The binder covers a surface of the small CPxCG-related zinc finger protein made up of cysteine-bearing loops, a short strand and a helix with its flanking loops. Acidic side chains lie beside hydrophobic ones across this patch. The binder is a nanobody that meets it with all three CDR loops and part of its framework. All structures and effects here come from a predictive model, with no binding measured.

Target sequence: MGTAAEDIVCPLCGEDHVVRYRIKGTADEFWMCPECESLWRPGADPHRSTEAYLSVYLEARGLDPGGVELERVER

Starting nanobody: EVKLVESGGGLVQPGGSLRLSCAASGSISNFARMGWYRQTPGKQRDLVADIFRNGNTVYGDSVKGRFTISRDNTKNTVYLQMNSLKPEDTAVYYCYGFVKGKPPYWGQGTQVTVSS

A model of the two together, with the target as the first chain:
Amino acid sequence: MGTAAEDIVCPLCGEDHVVRYRIKGTADEFWMCPECESLWRPGADPHRSTEAYLSVYLEARGLDPGGVELERVER
Amino acid sequence: EVKLVESGGGLVQPGGSLRLSCAASGSISNFARMGWYRQTPGKQRDLVADIFRNGNTVYGDSVKGRFTISRDNTKNTVYLQMNSLKPEDTAVYYCYGFVKGKPPYWGQGTQVTVSS
């Protein structure tokens, strides 16, 4: 069975599923829709406003969006 | 490739209204989301409003009920209607658009100043 954000259709864009990601080489994990890049922290309710889309999330943490690699975390 | 150009900023008194426009140089049909962020010097960008391809909208808590985002696909333009403006709304407002697989597109910003 899926977790809170796993296996759901993105509640904002409706065009893909919310998928768990990690910033490669770190412990930073989040849920994100790959179609619109709306992003949620673990434990957040996906039906609420996202914290940010991916590039804004990364900039707030001092990361260069072009220099960061994401990996999909398997179920 | 698409360029985004904001317009409609300016000086307005508290309680007043402004309408911002974000005109795209090409079709916005490929944008999964478009919207507005705002920024004051020394602070991080704040979400103002998003509109998604399906028409769904999201607003920042501080503007909910006062601002309305809309889209005109025939004009490739996104609008932000700002009502009941407060001095706290003073910022540079940036239009943005996101297309899957590409870095986000950002406009140059338009200054909104709410002052008596």
């Amino acid at each position: 069975m899926g977790t809170a954000a796993e296996d759901i259709v993105c509640p904002l864009c409706g065009e893909d599923h919310v998928v768990r990601y990690r910033i490669k080489g770190t412990a930073d994990e989040f849920w994100m829709c790959p179609e619109c890049e709306s992003l949620w922290r673990p434990g957040a309710d996906p039906h609420r406003s996202t914290e940010a889309y991916l590039s804004v999330y990364l900039e707030a943490r001092g990361l260069d969006p072009g220099g960061v690699e994401l990996e999909r975390v398997e179920r | 490739e698409v360029k985004l150009v904001e317009s409609g900023g300016g000086l307005v008194q508290p309680g007043g209204s402004l309408r911002l426009s974000c005109a795209a140089s090409g079709s916005i049909s490929n944008f999964a989301r478009m919207g507005w962020y705002r920024q004051t010097p020394g602070k991080q960008r704040d979400l103002v409003a998003d509109i998604f391809r399906n028409g769904n909208t999201v607003y920042g808590d501080s503007v909910k009920g006062r601002f309305t985002i809309s889209r005109d696909n025939t004009k490739n333009t996104v609008y932000l209607q700002m009502n009941s403006l407060k001095p706290e709304d003073t910022a540079v407002y940036y239009c943005y658009g996101f297309v899957k697989g590409k870095p986000p597109y950002w406009g140059q910003g338009t200054q909104v100043t709410v002052s008596s």

Residues are numbered sequentially along each chain, not by an antibody scheme. Each trial edits the best design so far, called the current lead, and is compared with it.

## Trial 1: position 100

What does p.Lys100Tyr do in the binder's CDR3?

Prediction: The edit is predicted to impair binding and is dropped. Lys100 rests against target Glu35 and forms a salt bridge with it. With tyrosine, the model finds no reliable placement for the binder, plausibly because a neutral ring cannot replace that charge pair.

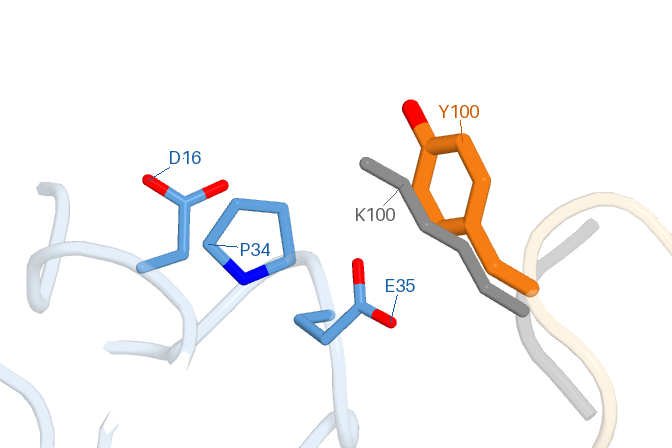
Edit p.Lys100Tyr, with the old side chain gray, the new one orange, and target Asp16, Pro34 and Glu35 blue. Each close-up shows one of several predicted models, with close polar atoms joined by dashes; the text counts only contacts that most of the models share.

## Trial 2: position 54

How does p.Asn54Lys in CDR2 fare?

Prediction: It outperforms the starting design in silico and becomes the current lead. Asn54 hydrogen-bonds to the backbone of target Leu12 and Cys13 and touches Cys13. Lysine instead bonds to the backbone of target Gly14 and lies against Glu15. Its length and positive charge probably suit this acidic end of the loop.

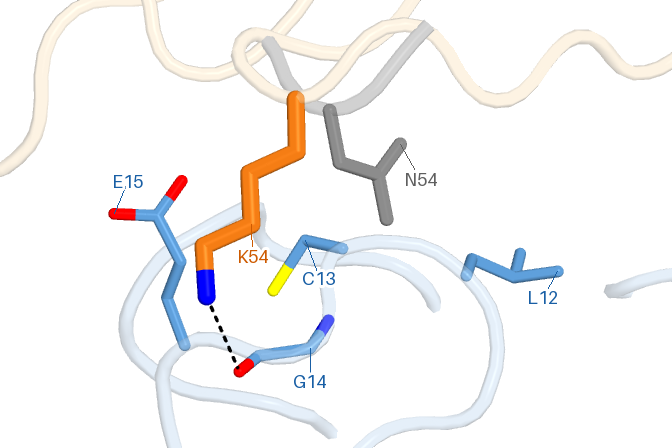
Edit p.Asn54Lys with target Leu12, Cys13, Gly14 and Glu15.

## Trial 3: position 32

What follows from p.Ala32Gly in CDR1?

Prediction: The variant is less likely to bind, by the model, so alanine stays. Ala32 sits against target Cys36, whereas the glycine variant has no dependable pose. Losing the methyl group may both remove that contact and loosen the binder's loop.

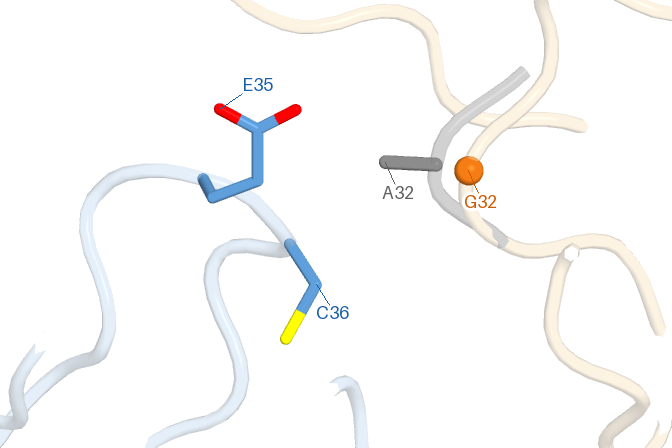
Edit p.Ala32Gly beside target Glu35 and Cys36.

## Trial 4: position 32

What about p.Ala32Val at the same site?

Prediction: Valine is predicted to improve binding and joins Lys54 in the current lead. It keeps the contact with target Cys36 and also reaches Glu35, although binder Arg53 stops packing against target Glu15. The two extra carbons appear to fill space that alanine leaves open.

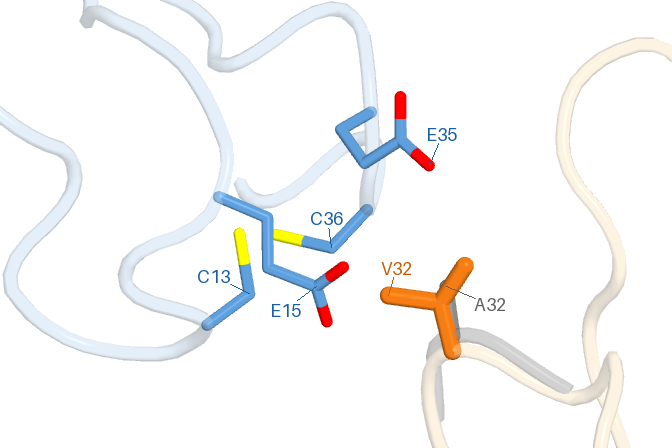
Edit p.Ala32Val with target Cys13, Glu15, Glu35 and Cys36.

## Trial 5: position 32

How does p.Val32Ile, one carbon larger, compare?

Prediction: It underperforms the current lead in silico, and valine is kept. Isoleucine touches the same target residues, Glu35 and Cys36, and binder Val58 gains a contact with target Leu12. The contacts do not explain the decline.

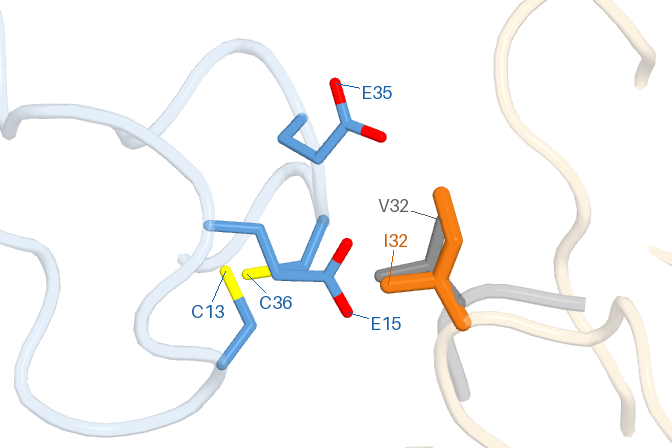
Edit p.Val32Ile with target Cys13, Glu15, Glu35 and Cys36.

## Trial 6: position 56

What is the effect of p.Asn56Tyr in CDR2?

Prediction: By the model, this variant is far less likely to bind, and it is discarded. Asn56 hydrogen-bonds to the backbone of target Leu12, while tyrosine leaves the complex uncertain. A compact amide can approach a backbone closely, and a bulky ring probably cannot reproduce that geometry.

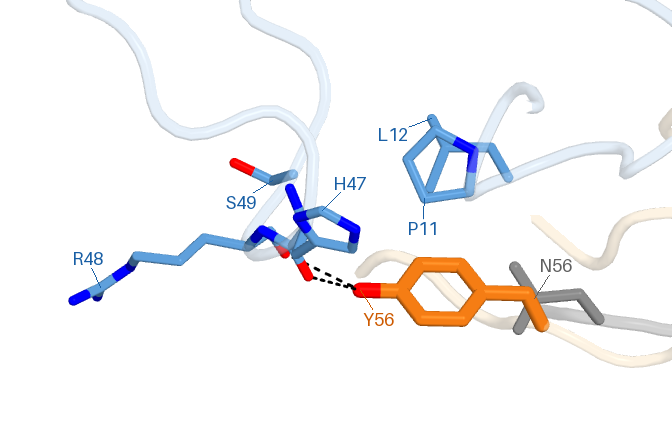
Edit p.Asn56Tyr with target Pro11, Leu12, His47, Arg48 and Ser49.

## Trial 7: position 52

What happens when p.Phe52Tyr adds a hydroxyl in CDR2?

Prediction: The edit is predicted to impair binding and is not kept. Phe52 nestles against target Leu12, Cys13, Cys36 and Tyr53. Tyrosine retains the first three contacts and trades the packing against Tyr53 for hydrogen bonds to it and to target Ser38. Those bonds may not repay the cost of stripping water from the hydroxyl.

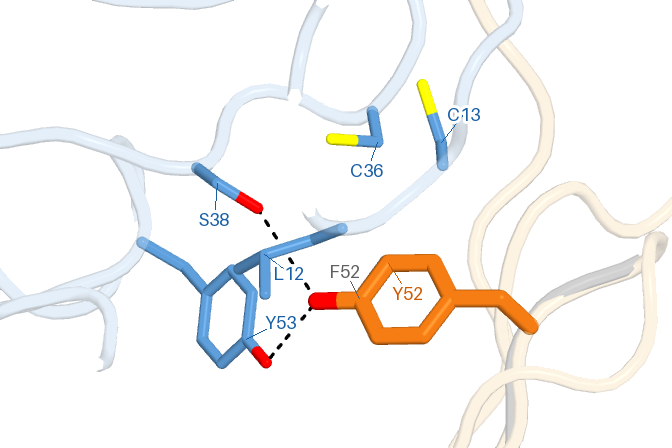
Edit p.Phe52Tyr among target Leu12, Cys13, Cys36, Ser38 and Tyr53.

## Trial 8: position 52

How does the same site respond to p.Phe52Trp?

Prediction: Tryptophan underperforms by a wide margin in silico, so Phe52 remains. Phenylalanine's contacts with the target's cysteine loops give way to a complex the model cannot settle. The larger double ring may not fit the space between them.

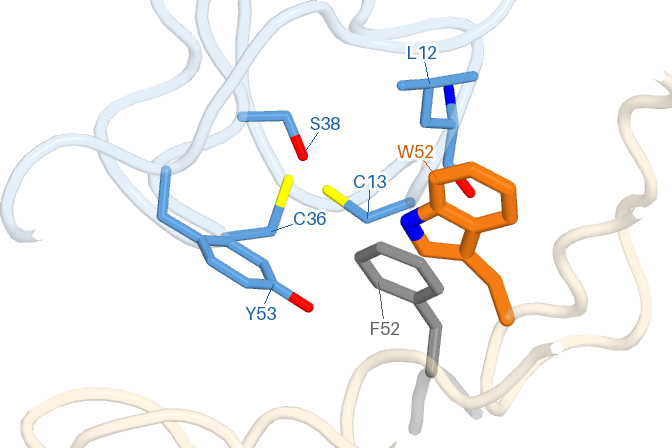
Edit p.Phe52Trp among target Leu12, Cys13, Cys36, Ser38 and Tyr53.

## Trial 9: position 53

What does p.Arg53Pro do in CDR2?

Prediction: It is predicted to impair binding severely and is dropped. Arg53 forms salt bridges with target Glu15 and Glu35, whereas proline makes no consistent contact and the binder shifts. Binder Val32 loses target Glu35, binder Arg33 loses its bond to the target Cys36 backbone, and binder Asp50 stops packing against target Tyr53.

New contacts link binder Arg33, Lys54 and Tyr96 to target Ser38, Glu15 and Tyr53, respectively, but do not compensate. Both the lost charge and proline's constrained backbone could contribute.

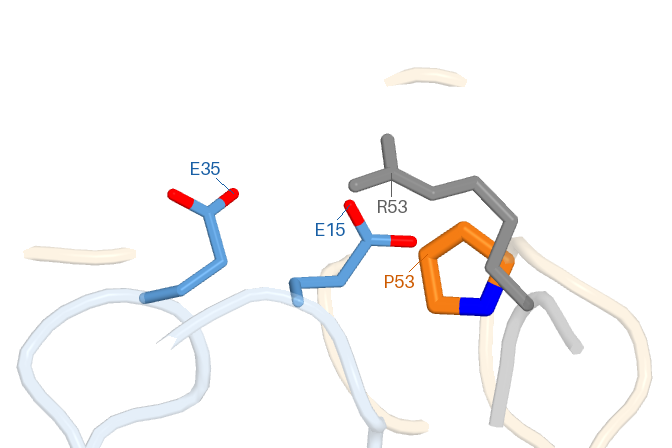
Edit p.Arg53Pro with target Glu15 and Glu35.

## Trial 10: position 50

How does p.Asp50Glu, also in CDR2, turn out?

Prediction: The model makes this variant less likely to bind, and aspartate stays. Asp50 both hydrogen-bonds to target Tyr53 and lies against it. Glutamate keeps only the bond, suggesting that the same charge on a longer side chain fits less snugly.

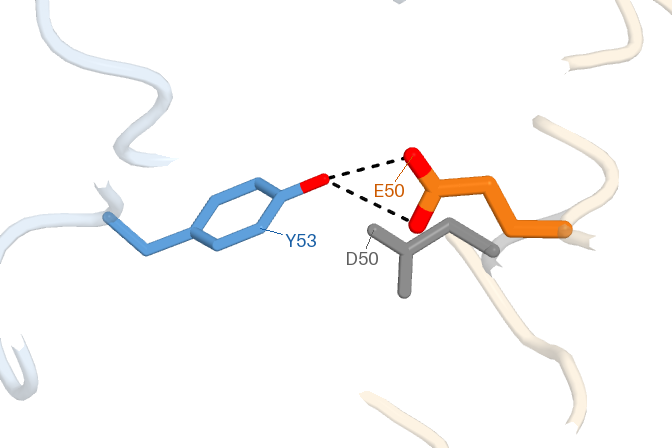
Edit p.Asp50Glu beside target Tyr53.

## Trial 11: position 52

What comes of p.Phe52Leu in CDR2?

Prediction: In silico, leucine greatly underperforms the current lead and is set aside. Phe52 spans target Leu12, Cys13, Cys36 and Tyr53, but no trustworthy pose emerges with leucine. Hydrophobicity alone seems insufficient without the broad, flat ring.

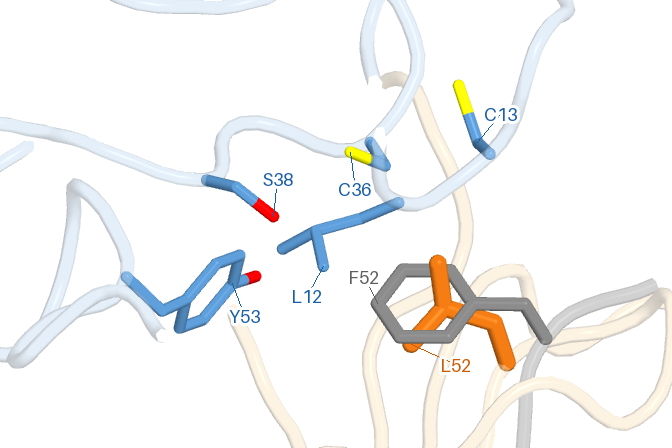
Edit p.Phe52Leu among target Leu12, Cys13, Cys36, Ser38 and Tyr53.

## Trial 12: position 104

What is the effect of p.Pro104Arg in CDR3?

Prediction: The edit is predicted to improve binding greatly and enters the current lead alongside Val32 and Lys54. Pro104 touches target Ser55. Arginine keeps that contact, reaches target Pro65 and forms a salt bridge with target Glu37.

Elsewhere, binder Arg33 gains a hydrogen bond to target Ser38, while binder Leu47 and Val58 settle against target Glu51 and Leu12, respectively. The new charge pair is a likely cause, perhaps helped by better seating of the whole binder.

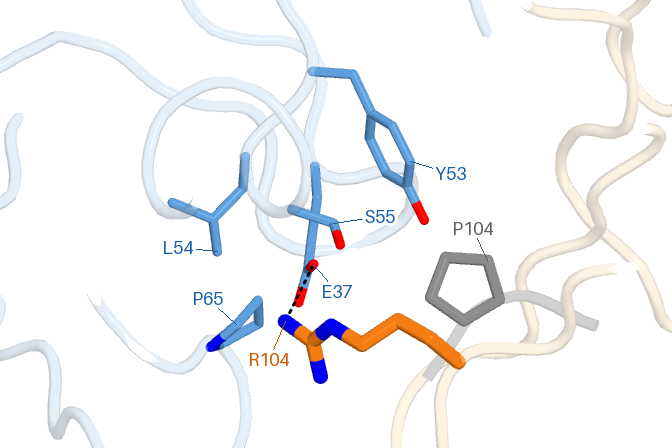
Edit p.Pro104Arg with target Glu37, Tyr53, Leu54, Ser55 and Pro65.

## Trial 13: position 32

How does p.Val32Pro in CDR1 fare?

Prediction: The variant is much less likely to bind, by the model, so valine stays. Val32 rests on target Glu35 and Cys36, while proline only grazes Glu35. Binder Arg33 also loses its bond to the target Cys36 backbone, and framework Gln44 parts from target Ala60. Proline may distort the loop that positions Arg33.

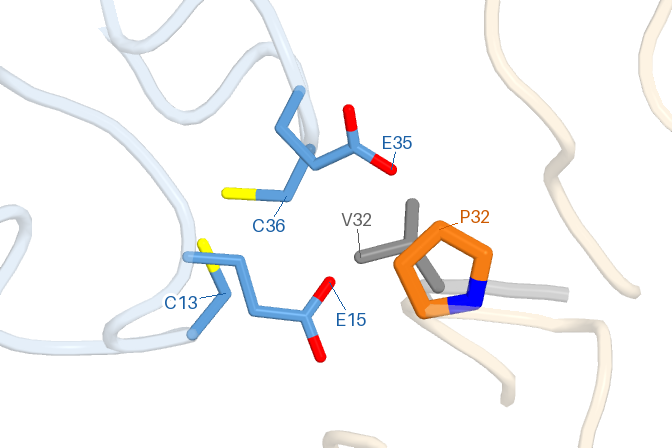
Edit p.Val32Pro with target Cys13, Glu15, Glu35 and Cys36.

## Trial 14: position 100

What follows from p.Lys100Trp in CDR3?

Prediction: It underperforms heavily in silico and is dropped. In the current lead, Lys100 lies against target Pro34 and Glu35, but the tryptophan variant cannot be placed with confidence. Together with the tyrosine trial, this suggests that a flexible, positive side chain suits the site better than an aromatic one.

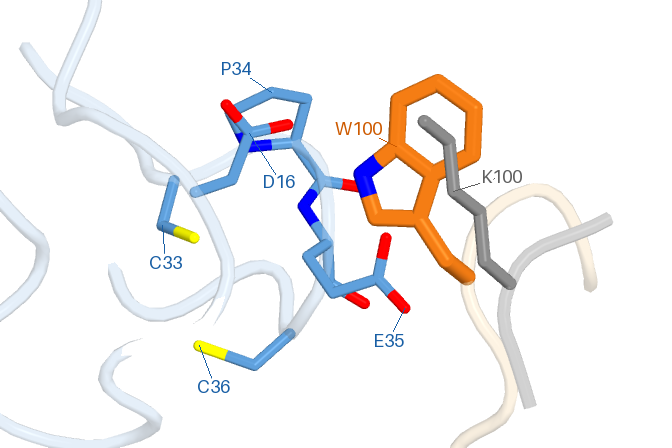
Edit p.Lys100Trp overlaid on the earlier design's pose, with target Asp16, Cys33, Pro34, Glu35 and Cys36.

## Trial 15: position 52

What does p.Phe52His do in CDR2?

Prediction: Histidine is predicted to impair binding sharply, and Phe52 is retained. Phenylalanine here contacts target Leu12, Cys13 and Cys36, whereas histidine yields no convincing complex. Its smaller, more polar ring is probably a poor match for this nonpolar patch.

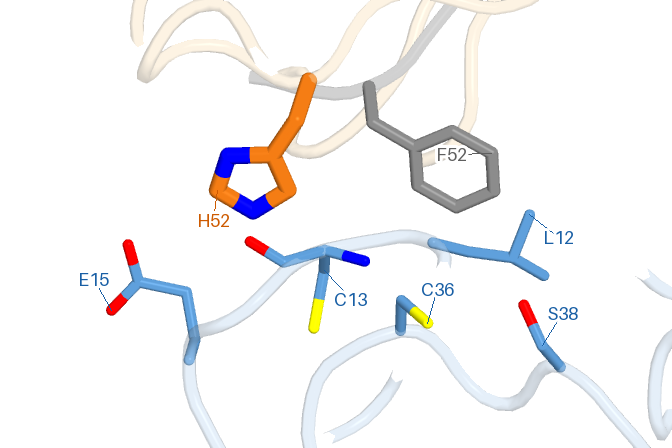
Edit p.Phe52His among target Leu12, Cys13, Glu15, Cys36 and Ser38.

## Trial 16: position 33

How does p.Arg33Glu in CDR1 compare with the current lead?

Prediction: By the model, it is far less likely to bind, so arginine stays. Arg33 hydrogen-bonds to target Ser38 and the Cys36 backbone, and lies against target Cys36 and Tyr53. Glutamate leaves the pose unresolved, probably because it cannot donate those bonds and brings negative charge to an acidic surface.

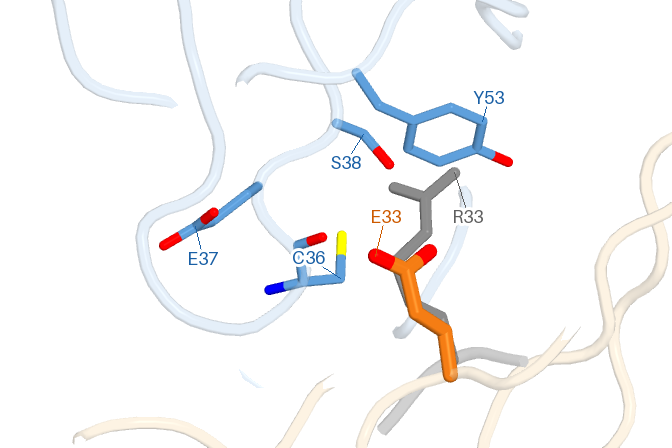
Edit p.Arg33Glu with target Cys36, Glu37, Ser38 and Tyr53.

## The resulting design

The best design overall carries p.Ala32Val/p.Asn54Lys/p.Pro104Arg. It far outperforms the starting nanobody in silico, and its interface is predicted with confidence.

Final sequence: EVKLVESGGGLVQPGGSLRLSCAASGSISNFVRMGWYRQTPGKQRDLVADIFRKGNTVYGDSVKGRFTISRDNTKNTVYLQMNSLKPEDTAVYYCYGFVKGKPRYWGQGTQVTVSS

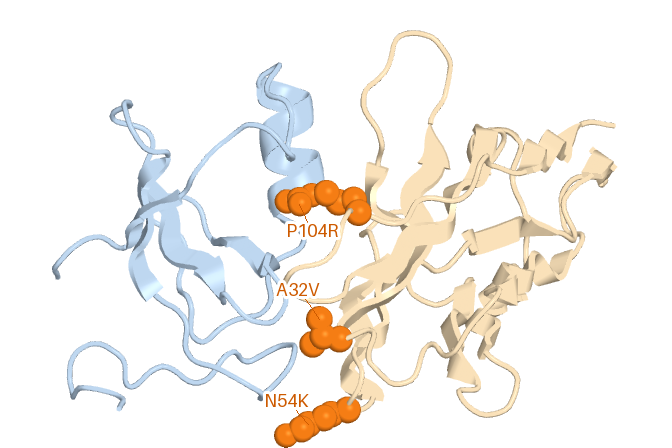
The whole final complex, with the target pale blue, the binder pale orange and side chains that differ from the start as orange spheres.

## What this target wants

The predictions favor positive side chains facing the target's glutamates: binder Arg53 at target Glu15 and Glu35, Lys54 at Glu15, Lys100 at Glu35 and, for the largest gain, Arg104 at Glu37. At the cysteine loops they favor a close hydrophobic fit, with phenylalanine at binder position 52 and valine at 32, plus hydrogen bonds to the target backbone from binder Arg33 and Asn56. Binder Tyr37, Tyr96 and Trp106 cover target Tyr53 and Val56, and binder Phe98 meets target Cys36 and Glu37, though no trial tests them.

In the binder, the predictions disfavor aromatic rings at 56 and 100, proline at 32 and 53, and glutamate at 33 and 50. They also weigh against glycine or isoleucine at 32 and every replacement tried for Phe52, even one that adds hydrogen bonds.